# Side-chain changes in a minibinder against Cu-Zn superoxide dismutase

The target is superoxide dismutase [Cu-Zn] from Ceratitis capitata.

Target sequence: VVKAVCVINGDVKGTVHFEQQDAKSPVLVTGEVNGLAKGLHGFHVHEFGDNTNGCTSAGPHFNPYGNSHGAPSDLNRHLGDLGNIEASGDGATKVEISDKLITLFGENSIVGRTIVVHADPDDLGKGGHELSKTTGNAGARLGCGVIGICKI

Starting binder sequence: SRYVRIYREMFRRIKVIANKSPGEQERLLEELVAWMFAQGATLDEVGDMVEDAQPELSPEGKKRLHSVLARFQEELERRQ

Folding the sequences together gives this model.
Amino acid sequence: VVKAVCVINGDVKGTVHFEQQDAKSPVLVTGEVNGLAKGLHGFHVHEFGDNTNGCTSAGPHFNPYGNSHGAPSDLNRHLGDLGNIEASGDGATKVEISDKLITLFGENSIVGRTIVVHADPDDLGKGGHELSKTTGNAGARLGCGVIGICKI
Amino acid sequence: SRYVRIYREMFRRIKVIANKSPGEQERLLEELVAWMFAQGATLDEVGDMVEDAQPELSPEGKKRLHSVLARFQEELERRQ
């Protein structure tokens, strides 16, 4: 089993935990993000664990296989495409995702990369927008953090 | 990093472009996007970077940027 954690900082703040039993298991993503307006917010793994220029230095969605942006359920998606989290607007937003494509093992591990929470909904590649196939038109980066190994 | 250098120059140029006439805006946006690809930026990277800078443009400027992006995206797909 591998466990990882991400402390999100910025205009929004939170803590997100990752757990994977083995390389063949889904990754469980759980935690909270505070400060989000009511509605859907893009939630993605970005390529670089580089916060030297705030969230912008994290780069684009993690995409080692060269796919287009998509929904978590799509075969054709960026590896980092975890879709949306939904804020009620009246407290902490709960993060609860089980994803079969991200991994904490091997060369395409998300450890050392960055989680970014976005201002707007991810259109899941279906927005009919020029940015639908790259970012999901999810807008500004409200908060981010590097994913690091944590003690089991 | 190369990503951050491209991003900073892109953002600087968009701020300048936002103050130009509509005809100049389209030409300059086209040159900017071409420059970003010439620096080795991927389509994902270009989309990622310009998304952050869109608020600097008027609604009409955003439409021009999106039109420019669509043309480059079609061209890149045609080559593959």
């Amino acid at each position: 089993v591998v466990k990882a954690v991400c402390v999100i900082n910025g205009d929004v703040k939170g803590t997100v935990h990752f757990e994977q039993q083995d390389a063949k298991s889904p990754v469980l993503v759980t935690g909270e993000v505070n400060g989000l307006a009511k509605g859907l917010h893009g939630f993605h793994v970005h390529e670089f664990g580089d916060n030297t220029n705030g969230c912008t230095s994290a780069g684009p969605h993690f995409n080692p296989y060269g796919n287009s942006h998509g929904a978590p359920s799509d075969l054709n998606r960026h590896l980092g495409d975890l879709g949306n989290i939904e804020a009620s607007g009246d407290g902490a937003t709960k993060v609860e995702i089980s994803d079969k494509l991200i991994t904490l093992f091997g060369e395409n591990s998300i450890v050392g990369r960055t989680i970014v929470v976005h201002a707007d909904p991810d259109d899941l590649g279906k927005g009919g927008h020029e940015l639908s196939k790259t970012t999901g038109n999810a807008g500004a980066r409200l908060g981010c953090g590097v994913i690091g190994i944590c003690k089991i | 990093s190369r990503y951050v250098r491209i991003y900073r120059e892109m953002f600087r140029r968009i701020k300048v472009i936002a103050n130009k006439s509509p005809g100049e805006q389209e030409r300059l946006l086209e040159e900017l996007v071409a420059w970003m690809f010439a620096q080795g930026a991927t389509l994902d990277e270009v989309g990622d970077m310009v998304e952050d800078a869109q608020p600097e443009l008027s609604p009409e400027g955003k439409k021009r940027l999106h039109s420019v992006l669509a043309r480059f995206q079609e061209e890149l797909e045609r080559r593959q």

Every structure and effect on binding described here is a computed prediction, not a measurement.

## Round 1: V4M and Q54L

With V4M in helix 1 and Q54L in helix 3, predicted affinity increases over the starting design. The binder's Val4 rests against target Asn53 and Ser57, and the longer, flexible methionine reaches Thr56 as well. Binder Gln54 only grazes target Leu131 and Asn137, whereas leucine makes a hydrophobic contact with Leu131.

The added packing plausibly outweighs binder Glu51 losing its contact and backbone hydrogen bond with target Gly139, though either change could be responsible. Both carry forward.

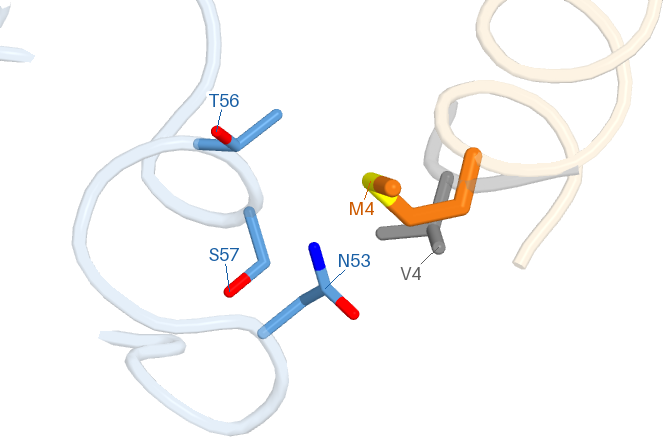
V4M, with the old side chain in gray, the new one in orange, and target Asn53, Thr56 and Ser57 in blue. Dashes in these pictures mark polar contacts in a single prediction; the text goes by what most predictions agree on, which may be fewer bonds.

## Round 2: D44T and E45L

The helix 3 pair D44T and E45L is predicted to be severely damaging. In the best design so far, Asp44 hydrogen-bonds to target Asn63 and His78, while Glu45 lies against target Pro60, near the like charge of target Glu47.

Leucine would remove that repulsion, but neutral, branched threonine may be a poor substitute for aspartate's carboxylate. The variant cannot be placed reliably on the target, so this remains an inference, and neither change is kept.

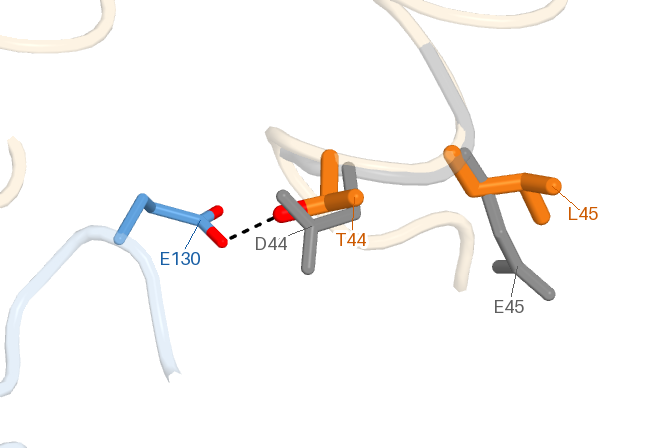
D44T and E45L, with the old binder overlaid on the new pose and target Glu130 drawn.

## Round 3: M4Q and R8L

When helix 1 takes M4Q and R8L, predicted affinity decreases sharply, and the pair is dropped. Glutamine is about as long as methionine but would bring a polar amide to the spot where binder Met4 meets target Asn53, Thr56 and Ser57. Binder Arg8 only brushes Asn53 at this stage, and leucine removes its charge. No dependable binding pose emerges to show which loss matters more.

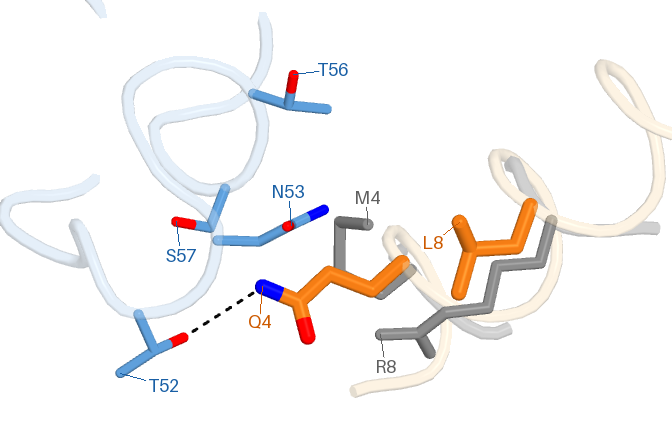
M4Q and R8L beside target Thr52, Asn53, Thr56 and Ser57.

## Round 4: M4N and G47M

The variant carrying M4N and G47M is expected to be a much weaker binder. Asparagine is shorter and more polar than methionine, so it probably cannot reproduce the packing of binder Met4. The binder's Gly47, in helix 3, lightly touches target Leu131, Thr134 and Thr135, where a long side chain might crowd the loop. Both explanations are tentative because the binder's placement becomes uncertain. The round 1 design stays.

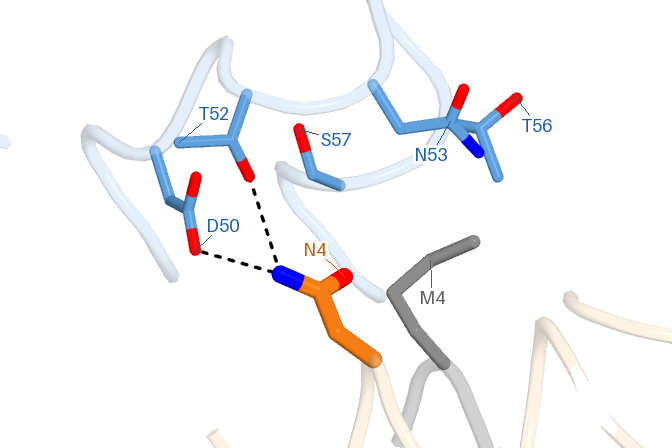
M4N with target Asp50, Thr52, Asn53, Thr56 and Ser57.

## Round 5: D48A and Q73E

Combining D48A in helix 3 with Q73E in helix 4 is predicted to be advantageous. Binder Ala48 keeps aspartate's contact with target Pro60 but gives up its salt bridge to Arg141. Binder Gln73 hardly reaches target Glu130 and Lys133, whereas glutamate sits against both and forms a salt bridge with the lysine.

Elsewhere, binder Leu43 and Glu51 regain contact with target Thr134 and Gly139, respectively. Binder His66 gains a hydrogen bond to target Glu130, while Leu54 loses its packing against target Leu131. The new charge pair may help, but the two changes cannot be separated, and both are kept.

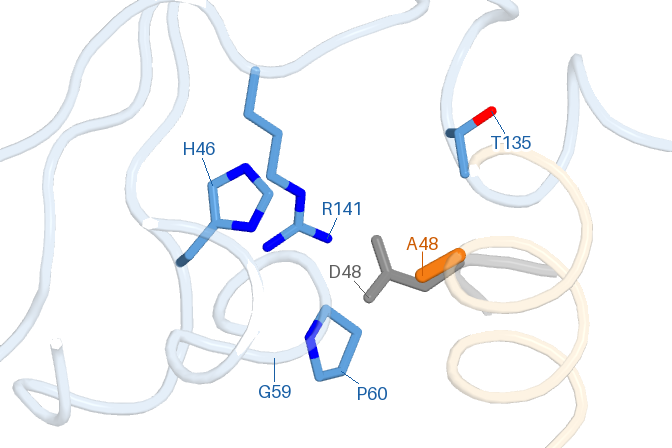
D48A among target His46, Gly59, Pro60, Thr135 and Arg141.

## Round 6: A48L and H66W

Predicted affinity decreases steeply with A48L and H66W. Both enlarge interface side chains: binder Ala48 faces target Pro60, and His66, in helix 4, lies against target Glu130 and Leu131. Leucine or tryptophan may be too bulky for its site, although there is no trustworthy pose in which to check for a clash. The round 5 design remains the best so far.

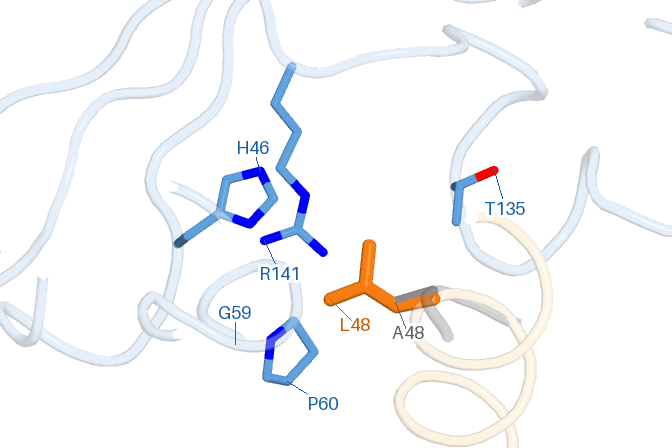
A48L with target His46, Gly59, Pro60, Thr135 and Arg141.

## Round 7: A48S and H66F

With A48S and H66F at the same positions, the design is expected to be a much stronger binder. Binder Ser48 stays against target Pro60 and adds a hydrogen bond to Arg141 with little extra bulk. Binder Phe66 gives up histidine's hydrogen bond, but its nonpolar ring covers target His129 as well as Glu130 and Leu131.

Binder Tyr3, Asp44 and Asp52 also gain packing against target Phe48, His78 and Arg141, respectively, suggesting a closer fit across the interface. Both changes join the best design so far.

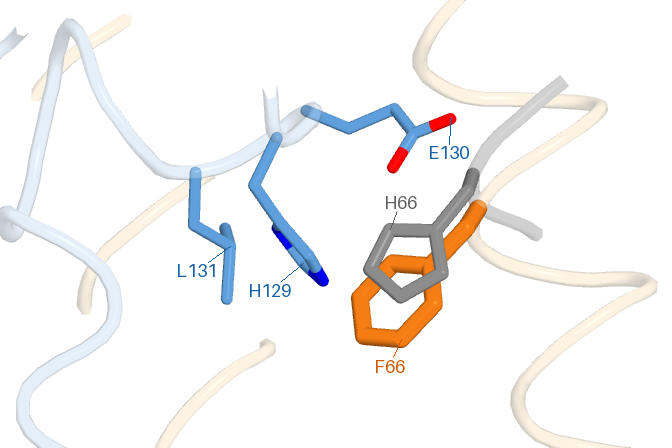
H66F beside target His129, Glu130 and Leu131.

## Round 8: A34E and E73A

Together, A34E and E73A are predicted to be damaging, so neither is retained. Binder position 34, in helix 2, has no consistent target contact with either side chain. At binder position 73, alanine loses glutamate's contact with target Glu130.

The binder also loses its Ser48 hydrogen bond and its packing against target Phe48 and His78. E73A is the more direct suspect, but an indirect effect of A34E cannot be excluded.

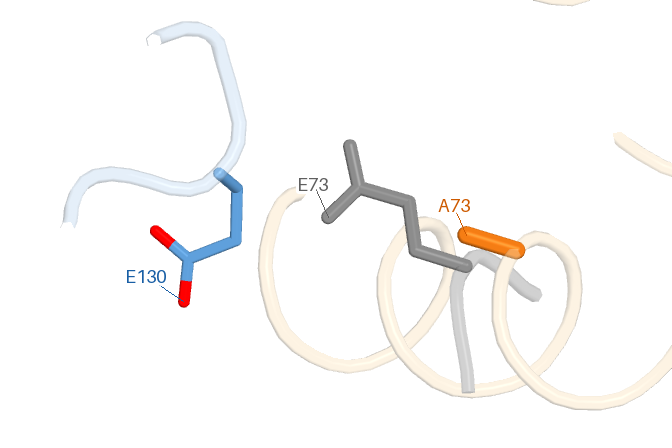
E73A with target Glu130.

## Round 9: E45F and E51T

After E45F and E51T in helix 3, predicted affinity decreases. Binder Phe45 still meets target Pro60 and removes the like charge near target Glu47, which should be helpful.

Binder Glu51, however, lies along target Leu131, Thr135 and Gly139, hydrogen-bonding to Thr135 and to the backbone of Ala138 and Gly139. The shorter threonine retains only the packing against Gly139. Losing this network probably costs more than the charge relief gains, and the pair is set aside.

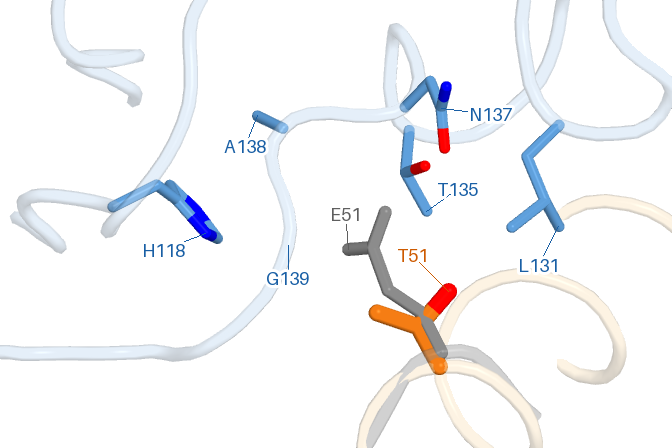
E51T with target Leu131, Thr135, Ala138, Gly139 and nearby residues.

## Round 10: M4E and F66H

Introducing M4E and F66H is predicted to be highly damaging. Binder Glu4 makes no lasting target contact, so methionine's packing disappears, perhaps because a carboxylate prefers to stay in water. Binder His66 recovers its hydrogen bond to target Glu130 but loses His129, and Tyr3 comes away from target Phe48. Nonpolar packing seems more valuable here than the recovered bond. The round 7 design is kept.

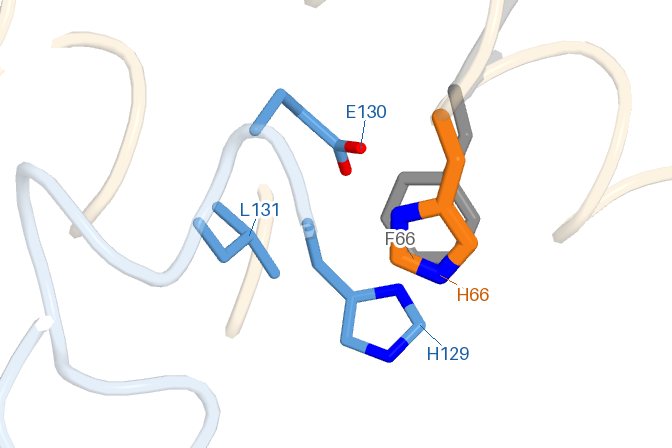
F66H next to target His129, Glu130 and Leu131.

## Round 11: Y3H and D52H

A design with Y3H in helix 1 and D52H in helix 3 is expected to be a far weaker binder. Binder Tyr3 spans target Phe48, Gly59 and Pro60, while the smaller histidine reaches only Gly59.

Binder His52 touches and hydrogen-bonds to target Thr56 and Arg141, but aspartate's salt bridge to Arg141 is gone. The new bonds apparently cannot make up for the lost aromatic packing, the lost charge pair, or both. Neither change carries forward.

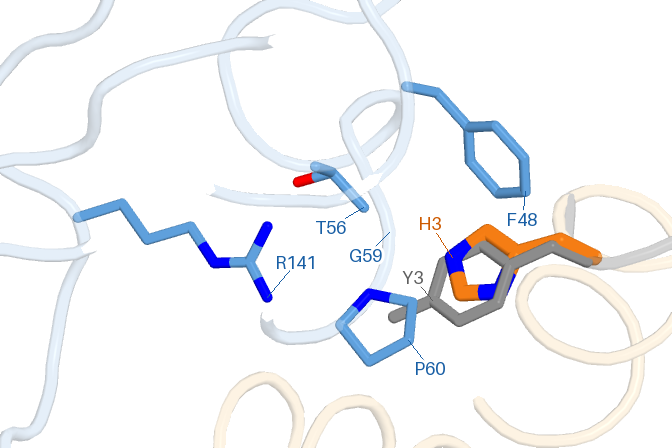
Y3H with target Phe48, Thr56, Gly59, Pro60 and Arg141.

## Round 12: F66L and E73Q

The helix 4 changes F66L and E73Q are predicted to be tolerated, leaving expected affinity about the same. Binder Leu66 covers target His129, Glu130 and Leu131 as phenylalanine does, suggesting that this site does not require an aromatic ring.

Binder Gln73 hydrogen-bonds to the backbone of target Glu130. That may offset the contacts lost between binder Met4 and target Thr56, and between binder Ser48 and Asp52 and target Arg141. With no clear gain, the round 7 design stays.

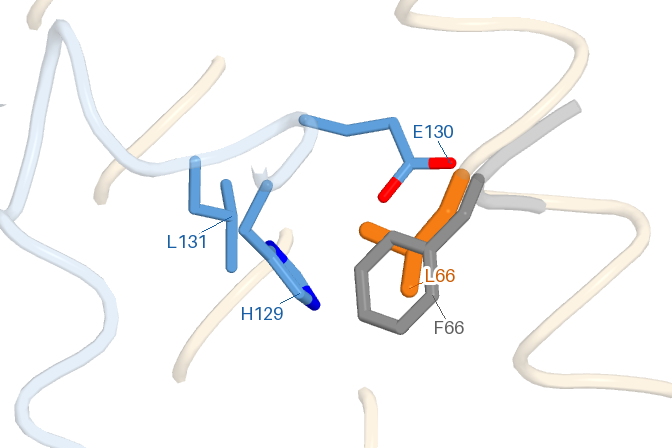
F66L alongside target His129, Glu130 and Leu131.

## Round 13: D44Q and F66Y

Predicted affinity decreases with D44Q and F66Y, and both are dropped. Binder Gln44 touches target Pro60, Asn63 and His78 and keeps the hydrogen bond to Asn63, but trades the one to His78 for one to the His61 backbone. Binder Tyr66 meets the same residues as phenylalanine, so its contacts reveal no penalty.

Binder Tyr3, Met4 and Leu43 lose contact with target Phe48, Thr56 and Thr134, respectively. The longer glutamine or the added hydroxyl may shift how the binder sits.

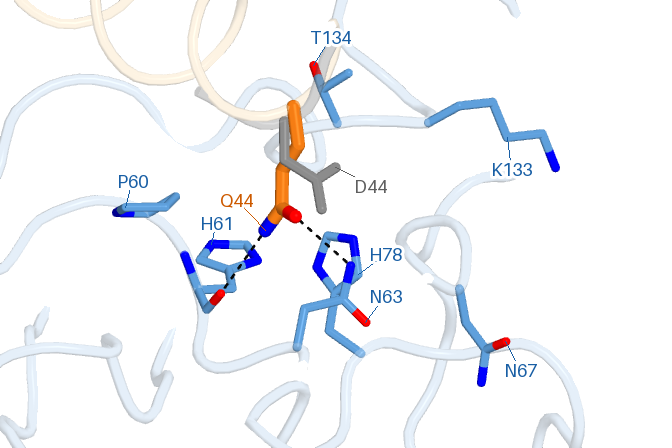
D44Q with target Pro60, His61, Asn63, His78 and surrounding residues.

## Round 14: E51S and E73K

With E51S and E73K, the variant is expected to be a slightly weaker binder and is not kept. Binder Ser51 only skims the target loop that glutamate hydrogen-bonds to. Binder Lys73 scarcely meets target Glu130 or Lys133, despite carrying the opposite charge to Glu130.

The penalty is small for such losses, and the contacts do not fully explain why. New packing of binder Asp52 against target Thr56, and of binder Leu69 against target Glu130, may compensate in part.

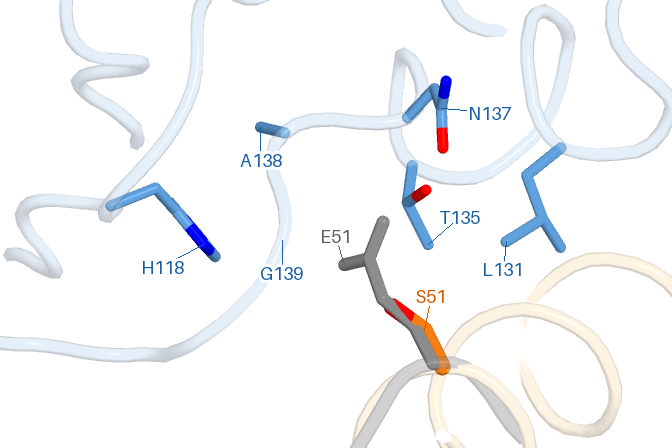
E51S with target His118, Leu131, Thr135, Asn137, Ala138 and Gly139.

## Round 15: M4Y and E51I

The pairing of M4Y and E51I is predicted to be very damaging. Tyrosine replaces the binder's flexible Met4 with a broad, rigid ring, and isoleucine's side chain can make none of the hydrogen bonds of binder Glu51. Either could spoil the fit, but the modelled pose is too uncertain to tell. Both are discarded.

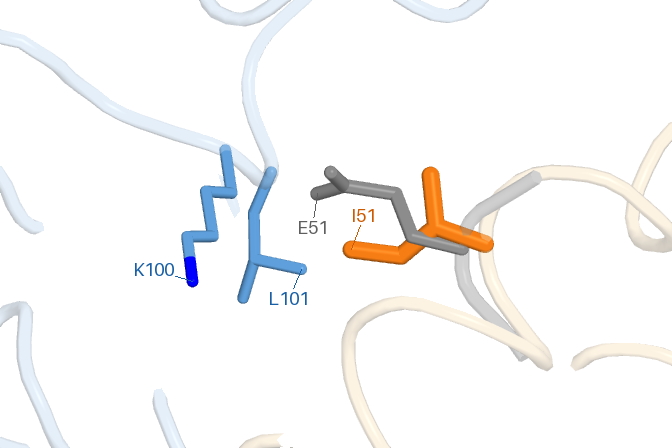
E51I, with the old binder overlaid on the new pose and target Lys100 and Leu101 drawn.

## The best design and what the target wants

The round 7 design is the best overall. It differs from the start by V4M, D48S, Q54L, H66F and Q73E, has a confidently modelled interface, and is expected to be a much stronger binder.

Final binder sequence: SRYMRIYREMFRRIKVIANKSPGEQERLLEELVAWMFAQGATLDEVGSMVEDALPELSPEGKKRLFSVLARFEEELERRQ

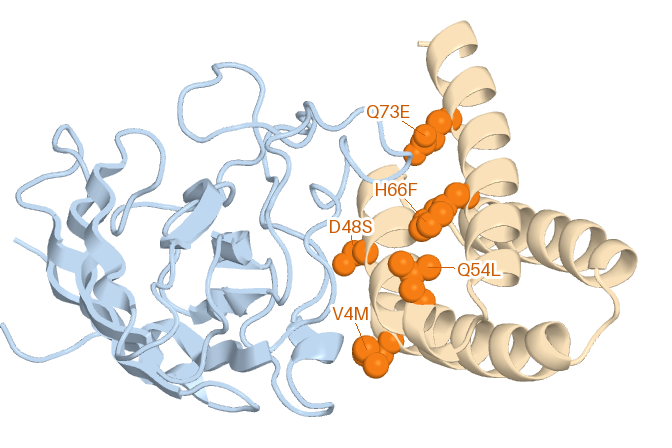
The whole final complex, with the target in pale blue, the binder in pale orange and side chains that differ from the start as orange spheres.

Because every change comes paired with another, preferences at single positions are inferences. On binder helix 1, the predictions favor packing: Tyr3 across target Phe48, Gly59 and Pro60, Tyr7 against target Thr56, and a flexible, nonpolar Met4 against target Asn53, Thr56 and Ser57.

On helix 3, they favor well-matched polar groups. Binder Asp44 hydrogen-bonds to target Asn63 and His78, binder Glu51 reaches the target loop from Thr135 to Gly139, and the binder's small Ser48 and acidic Asp52 share target Arg141. On helix 4, they favor phenylalanine or leucine at position 66 against target His129 to Leu131, with glutamate or glutamine at 73 beside target Glu130.

The changes to avoid, going by the variants with lower predicted affinity, are polar, charged or aromatic residues at binder position 4, replacements of Asp44 or Glu51, histidines at 3 and 52 together, and the combined bulk of leucine at 48 and tryptophan at 66.